The target is a toxin from Betaproteobacteria, or possibly one domain of it. The site takes in its N-terminal strand and the neighbouring helices, where hydrophobic side chains lie among charged ones.

Target sequence: MLRIRFTNSAEADLLELWLTIAEENLVAADESLDSIQSTVSLLATQPEMGRARPELANGLRCFPTRTSYIIFYMLDKDGLLVVRMLHHARDIDADYFS

The starting binder is a nanobody: QVQLQESGGGLVQPGGSLRLSCAASGLTFSRYDMSWYRQAPGKERELVATTSASVRFKQYADSVKGRFTISRDNAKNTVSLQMNSLKPEDTAVYYCNLLISYDGSAEDYWGQGTQVTVSS

Predicted complex (target, then binder):
Amino acid sequence: MLRIRFTNSAEADLLELWLTIAEENLVAADESLDSIQSTVSLLATQPEMGRARPELANGLRCFPTRTSYIIFYMLDKDGLLVVRMLHHARDIDADYFS
Amino acid sequence: QVQLQESGGGLVQPGGSLRLSCAASGLTFSRYDMSWYRQAPGKERELVATTSASVRFKQYADSVKGRFTISRDNAKNTVSLQMNSLKPEDTAVYYCNLLISYDGSAEDYWGQGTQVTVSS
């Protein structure tokens, strides 16, 4: 089992997505965090499941959650690093990962 | 200098409970991850549980899931591990770990460990 870590940007993304959903539905916001946690935990056991996205950043992978958000992560010597969590409707480019 | 102090280890019967605590001092940064590792005699150190700077994200080893609960108090810079339904297989030295990310690097800090012994 790989140790899961979050960048400062990923932690900010988590707070933003929770606040955005919670403005309309607190239960849905908490359920979205639970879904994201389950997905990240699965990736920690099977980290090669995500699609490689080298065009966005070297070593970057992404994996969709059951929510509207996509997990972006990397593997390093310290484990699995979640770098961003972005809404699937966004025009995602390399600037999100610099 | 960052320092970690574990407490709460001891001898307990199978099925019993213990609560480990770890206090961090010397921190100059507000964002850090805290974890518990354990090492049984003759085995490699293994990750037991971790929590990110966000108290909502937690990770557990499959062998402890449903029995152990990690919790974090950011105001006191402490992390706790509630261990329920303890088994002889849980016998180990338990280590607190703190991970700080700096500009382009990361550093691990380790406590001295606390012994947990589960025996009838």

Both chains are numbered sequentially, without an antibody numbering scheme. Every structure and outcome here is computed, and no affinity has been measured.

At the start, the binder's CDR2 puts Phe57 against target Phe6, Leu14, Ile36 and Gln37, while its Gln59 hydrogen-bonds to the backbone of target Leu2 and Ile4. Binder Arg31, Arg56 and Asp108 form salt bridges with target Glu11, Asp30 and Arg3, respectively. Edits are always to the binder.

With Gln59Tyr + Asp108Trp in place, the first variant is predicted to bind far worse than the start. It has no reliable pose. Tyrosine cannot reproduce the glutamine amide's bonds to the target backbone, and tryptophan in CDR3 has no charge to offer target Arg3. Either loss could matter.

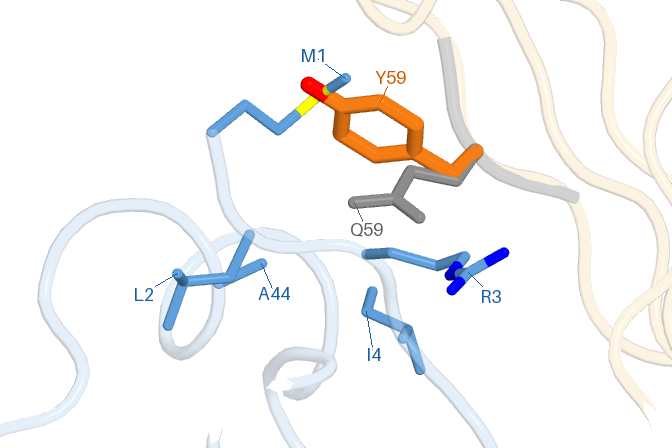
Gln59Tyr, laid onto the earlier pose near target Met1, Leu2 and Ile4, with the old side chain gray, the new one orange and target residues blue. Each close-up shows one of several predicted models, with close polar atoms joined by dashes; the text counts only contacts that most of the models share.

When Phe57Asn + Leu99Val is included, predicted binding falls far below the start, and the placement is uncertain. Asparagine puts a small polar group where a ring covered hydrophobic target residues, while valine shortens the CDR3 side chain that lay against target Arg5.

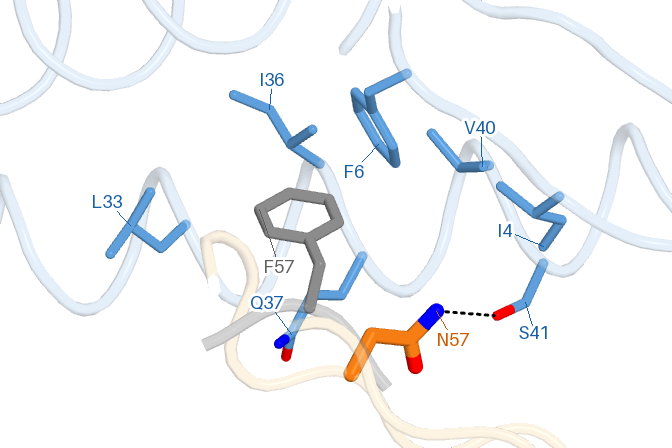
Phe57Asn near target Phe6, Ile36 and Gln37.

Leu99Gly + Asp108Asn on the target: probably a large impairment. No convincing complex emerges. Glycine removes the packing on target Arg5 and asparagine the charge that paired with Arg3, so both edits plausibly loosen CDR3 from the strand.

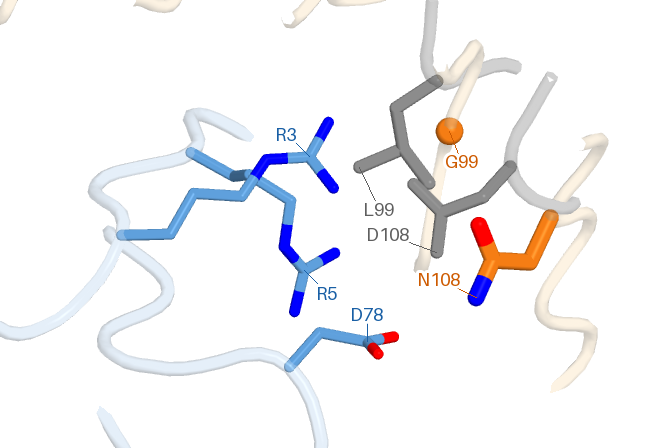
Leu99Gly + Asp108Asn near target Arg3, Arg5 and Asp78.

With Phe57Ile + Leu99Met, the binder is predicted to match the start, which we keep. Isoleucine holds target Phe6 and Gln37 but lets go of Leu14 and Ile36, and binder Val55 picks up Leu14. Methionine reaches target Arg3 as well as Arg5. The new packing may offset the hydrogen bonds lost to target Arg3 and Ile4.

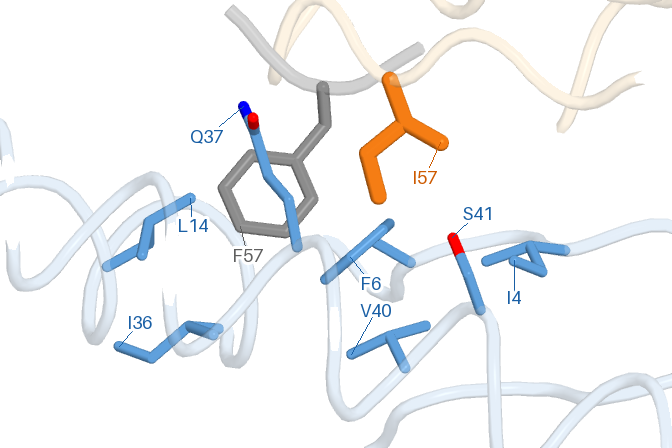
Phe57Ile near target Phe6, Leu14, Ile36 and Gln37.

Carrying Thr50Val + Phe57Thr, the binder is expected to fall well short of the start, and it finds no dependable pose. Thr50 in CDR2 only grazed target Ile4, so I suspect the exchange of the well-packed ring for a small polar threonine, though the pair does not prove it.

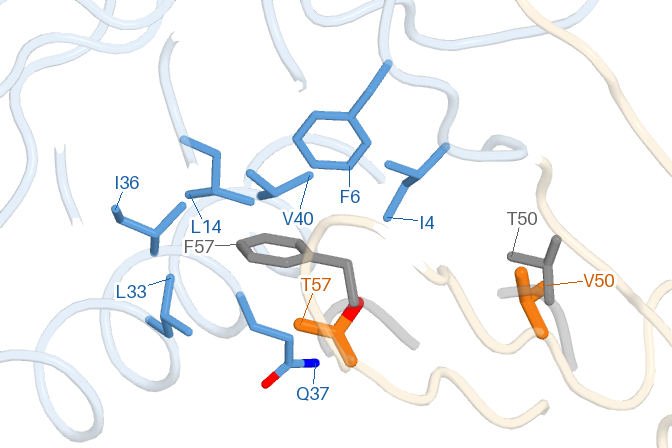
Thr50Val + Phe57Thr near target Ile4, Phe6 and Ile36.

Ser35Thr + Phe57Pro on the target: a probable impairment. The pose is again unresolved. Ser35 in CDR1 had only marginal contact with target Arg3. Proline removes the ring and constrains the backbone next to binder Lys58, whose main chain bonded to target Gln37.

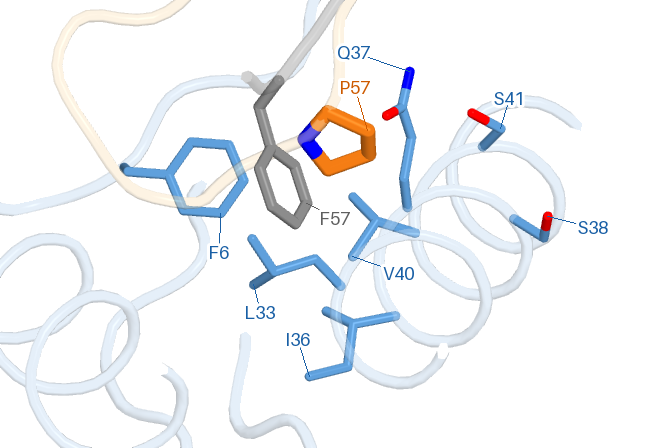
Phe57Pro, laid onto the earlier pose near target Phe6, Ile36 and Gln37.

With Leu99Met + Asp103Ser in place, the binder is predicted to outbind the start, and this becomes the best design so far. Methionine packs on target Arg3 where leucine packed on Arg5. Asp103 in CDR3 had no stable partner, whereas serine brushes target Thr7, Met74 and Leu81. Binder Arg31 and Ser35 gain hydrogen bonds to the target's Asn8 backbone and Arg3, while binder Asp108 leaves both Arg3 and the repulsive Asp78. Shedding an unpaired charge may help, but neither edit is tested alone.

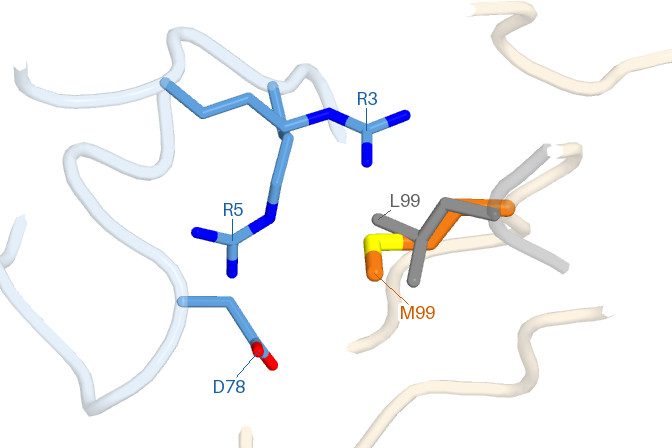
Leu99Met near target Arg3, Arg5 and Asp78.

Once Ala53Gly + Ser101Gly is added, predicted binding drops far below the best design so far, with no trustworthy pose. Ala53 in CDR2 packed on target Glu11, and Ser101 in CDR3 hydrogen-bonded to Arg5. Glycines give up those side chains and may loosen both loops at once.

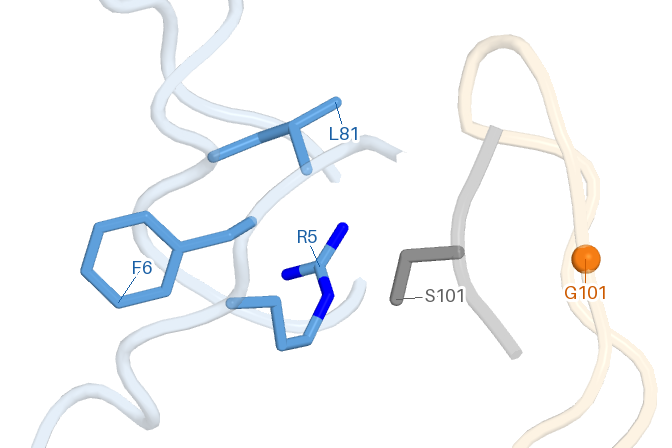
Ser101Gly, laid onto the earlier pose near target Arg5, Phe6 and Leu81.

Phe57Val + Gln59Trp on the target: probably a severe impairment. The binder cannot be placed with confidence. Valine is hydrophobic but has less reach toward target Ile4, Phe6 and Ile36, and tryptophan replaces the backbone-bonding amide with a bulky ring.

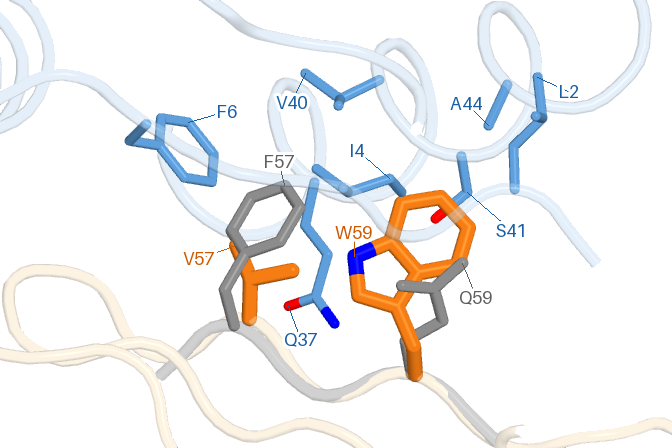
Phe57Val + Gln59Trp, laid onto the earlier pose near target Leu2, Ile4, Phe6 and Gln37.

With Ser54Gly + Phe57Leu, the binder is predicted to underperform the best design so far by a wide margin. No pose is well defined. Ser54 in CDR2 made only glancing contact with target Glu11, which points toward the lost ring. Since the variant with isoleucine at 57 held up, shape or the accompanying edit may matter as much as hydrophobicity.

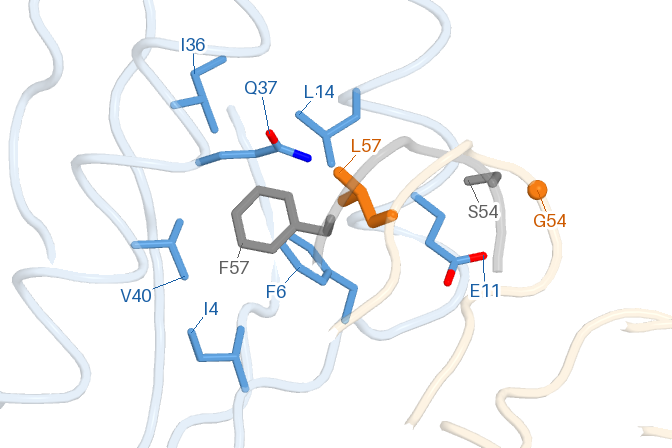
Ser54Gly + Phe57Leu near target Phe6, Glu11 and Ile36.

When Ser54Arg + Asn97Gln is included, the binder is expected to trail the best design so far. Arginine does form a salt bridge with target Glu11, but the longer glutamine in CDR3 loses the asparagine's hydrogen bond to target Arg3. The pose shifts, and binder Ser35 loses its bond to Arg3 too. The new ion pair apparently does not cover the cost.

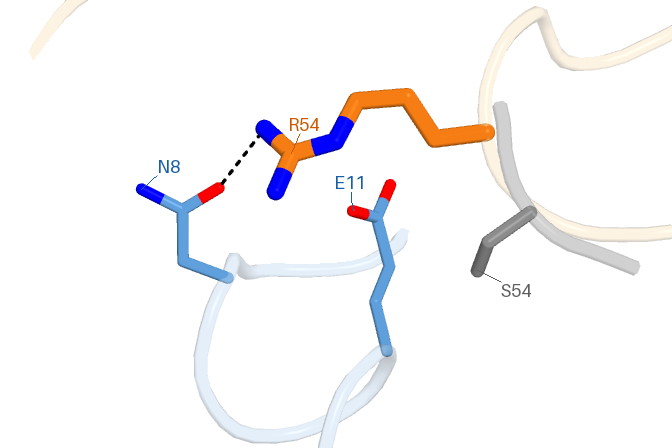
Ser54Arg near target Asn8 and Glu11.

Thr50Trp + Gln59Trp on the target: probably another large impairment. No credible pose is found. Thr50 only skimmed target Arg3, and Gln59 both packed on the N-terminal strand and bonded to its backbone. The big indoles may crowd that strand while sacrificing the amide.

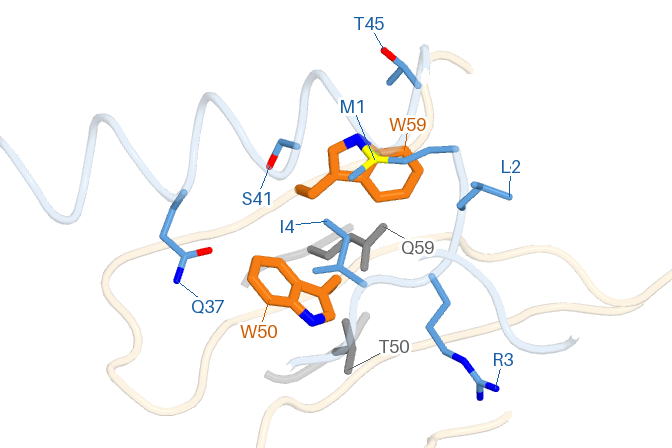
Thr50Trp + Gln59Trp near target Met1, Leu2, Arg3 and Ile4.

With Val55Ile + Lys58Thr in CDR2, predicted binding matches the best design so far, and neither edit is kept. Isoleucine reaches target Phe6 and Leu14 where valine had no lasting contact, and binder Arg31 gains a salt bridge to Glu11. However, the backbone bond from position 58 to target Gln37 disappears, so gains and losses seem to cancel.

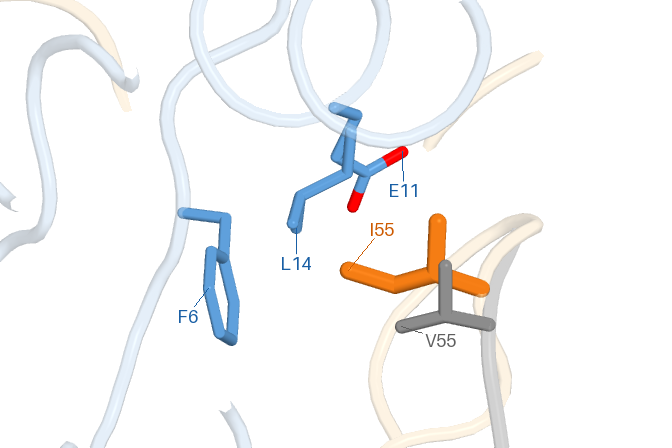
Val55Ile near target Phe6, Glu11 and Leu14.

Carrying Arg56Asp + Lys58Ile, the binder is expected to lag far behind the best design so far, and its position is uncertain. Aspartate turns the salt bridge with target Asp30 into a likely repulsion. Branched isoleucine might also disturb the backbone bond to target Gln37, as threonine may have done.

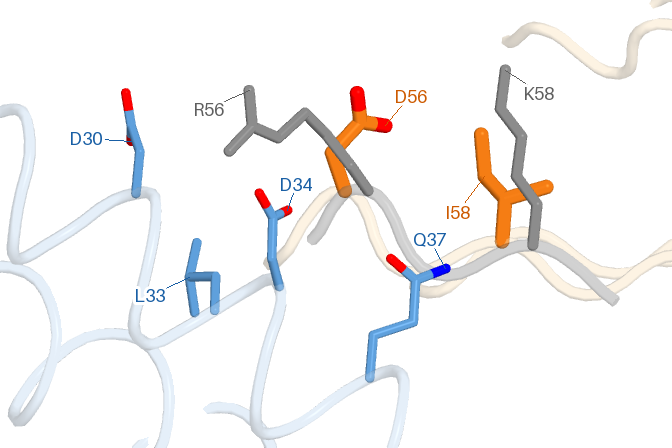
Arg56Asp + Lys58Ile near target Asp30, Asp34 and Gln37.

Phe57Trp + Asn97Val on the target: a probable impairment. Tryptophan does pack into the hydrophobic patch, trading target Ile4 for Leu14 and Val40. But valine cannot hydrogen-bond to target Arg3, the pose shifts, and binder Arg31 loses contacts with Asn8 and Glu11. Both variants lacking Asn97 fare worse, which suggests its bond is worth keeping.

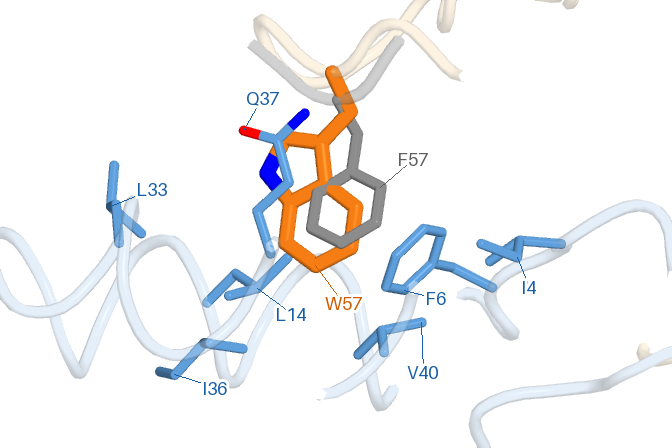
Phe57Trp near target Phe6, Leu14, Ile36 and Val40.

With Ser52Tyr + Ser101Gly in place, the binder is predicted to outbind the best design so far, and both edits go forward. Ser52 in CDR2 hardly reached target Phe6 and Glu11. Tyrosine packs on Ile4 and Phe6 and hydrogen-bonds to the Ile4 backbone, suiting a strand that offers both greasy side chains and polar main chain. The pose shifts, bringing binder Ser54 onto target Glu11 and Val55 onto Phe6 and Glu11. Glycine gives up the bond to target Arg5 and appeared earlier in a much poorer variant, so tyrosine is the likelier source of the gain.

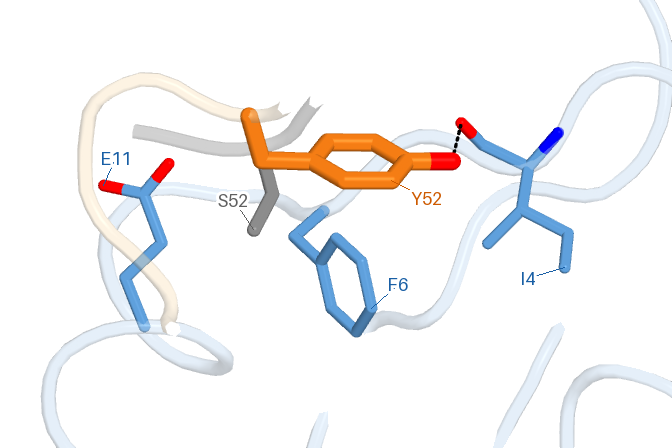
Ser52Tyr near target Ile4, Phe6 and Glu11.

When Val55Met + Tyr102His is included, the binder is expected to track the best design so far closely, and the edits are dropped. Methionine keeps target Phe6 and Glu11 but loses Leu14. Tyr102 in CDR3 packed on target Thr7 and Leu81 and bonded to the Asn8 backbone, whereas histidine makes only light contact. The contacts do not explain why this costs so little.

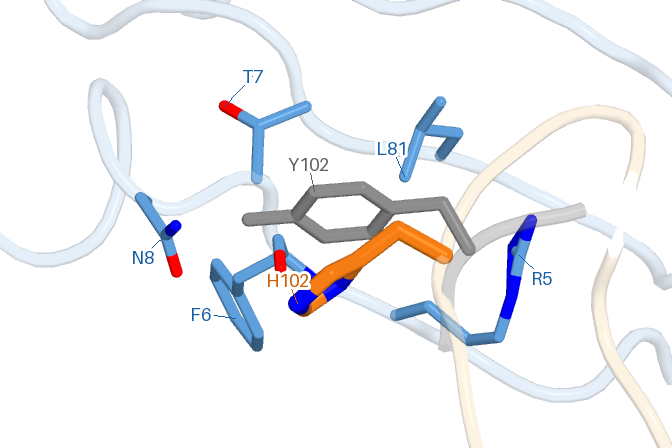
Tyr102His near target Thr7, Asn8 and Leu81.

Phe29Ser + Ser54Gly on the target: a probable improvement, and both are kept. Position 29 in CDR1 has no persistent target contact before or after. Glycine withdraws most of the serine's contact with target Glu11, and binder Arg31 gains a salt bridge there, perhaps because it has more room. Ser54Gly fared badly alongside Phe57Leu, so context seems to matter, and an indirect effect of Phe29Ser remains possible.

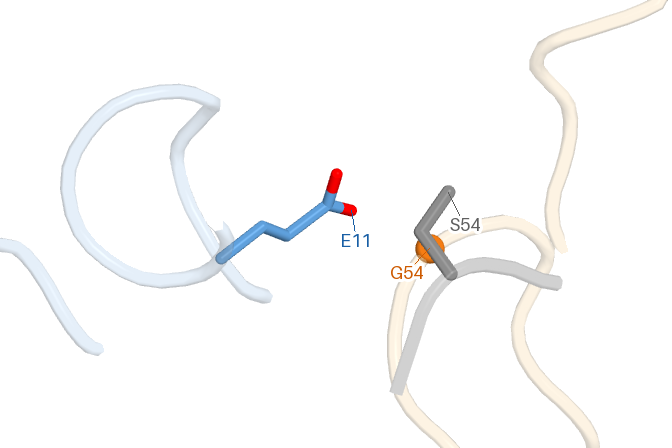
Ser54Gly beside target Glu11.

The best design overall carries Phe29Ser + Ser52Tyr + Ser54Gly + Leu99Met + Ser101Gly + Asp103Ser. It is predicted to bind far better than the start, with moderate confidence in the modelled interface.

Final sequence: QVQLQESGGGLVQPGGSLRLSCAASGLTSSRYDMSWYRQAPGKERELVATTYAGVRFKQYADSVKGRFTISRDNAKNTVSLQMNSLKPEDTAVYYCNLMIGYSGSAEDYWGQGTQVTVSS

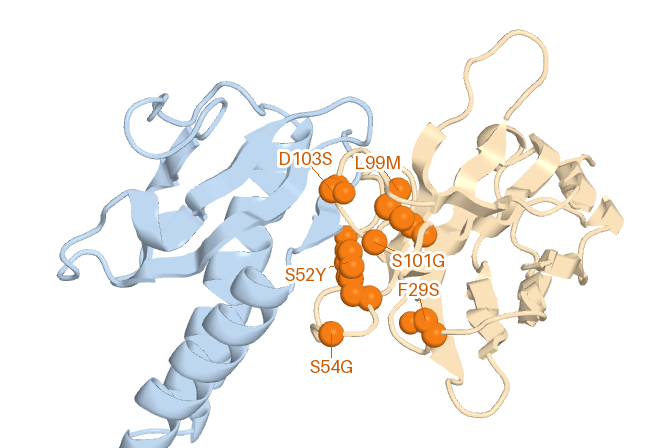
The final complex, with the target pale blue, the binder pale orange and side chains that differ from the start as orange spheres.

The predictions favor a binder that covers the hydrophobic patch around target Phe6 while hydrogen-bonding to the N-terminal strand. That means phenylalanine at binder position 57, with valine at 55 beside it, and tyrosine at 52 and glutamine at 59 to meet the target backbone. Target Arg3 is well served by Asn97 and the flexible Met99, with Asp108 supplying a salt bridge in the final pose. Binder Arg31 and Arg56 answer target Glu11 and Asp30, and the favored combinations have small, uncharged residues at 54, 101 and 103.

The changes to avoid are small or polar residues at 57, bulky aromatics at 59, an acid at 56 and loss of the asparagine at 97. All were tried in pairs, so each preference is an inference from the company it kept.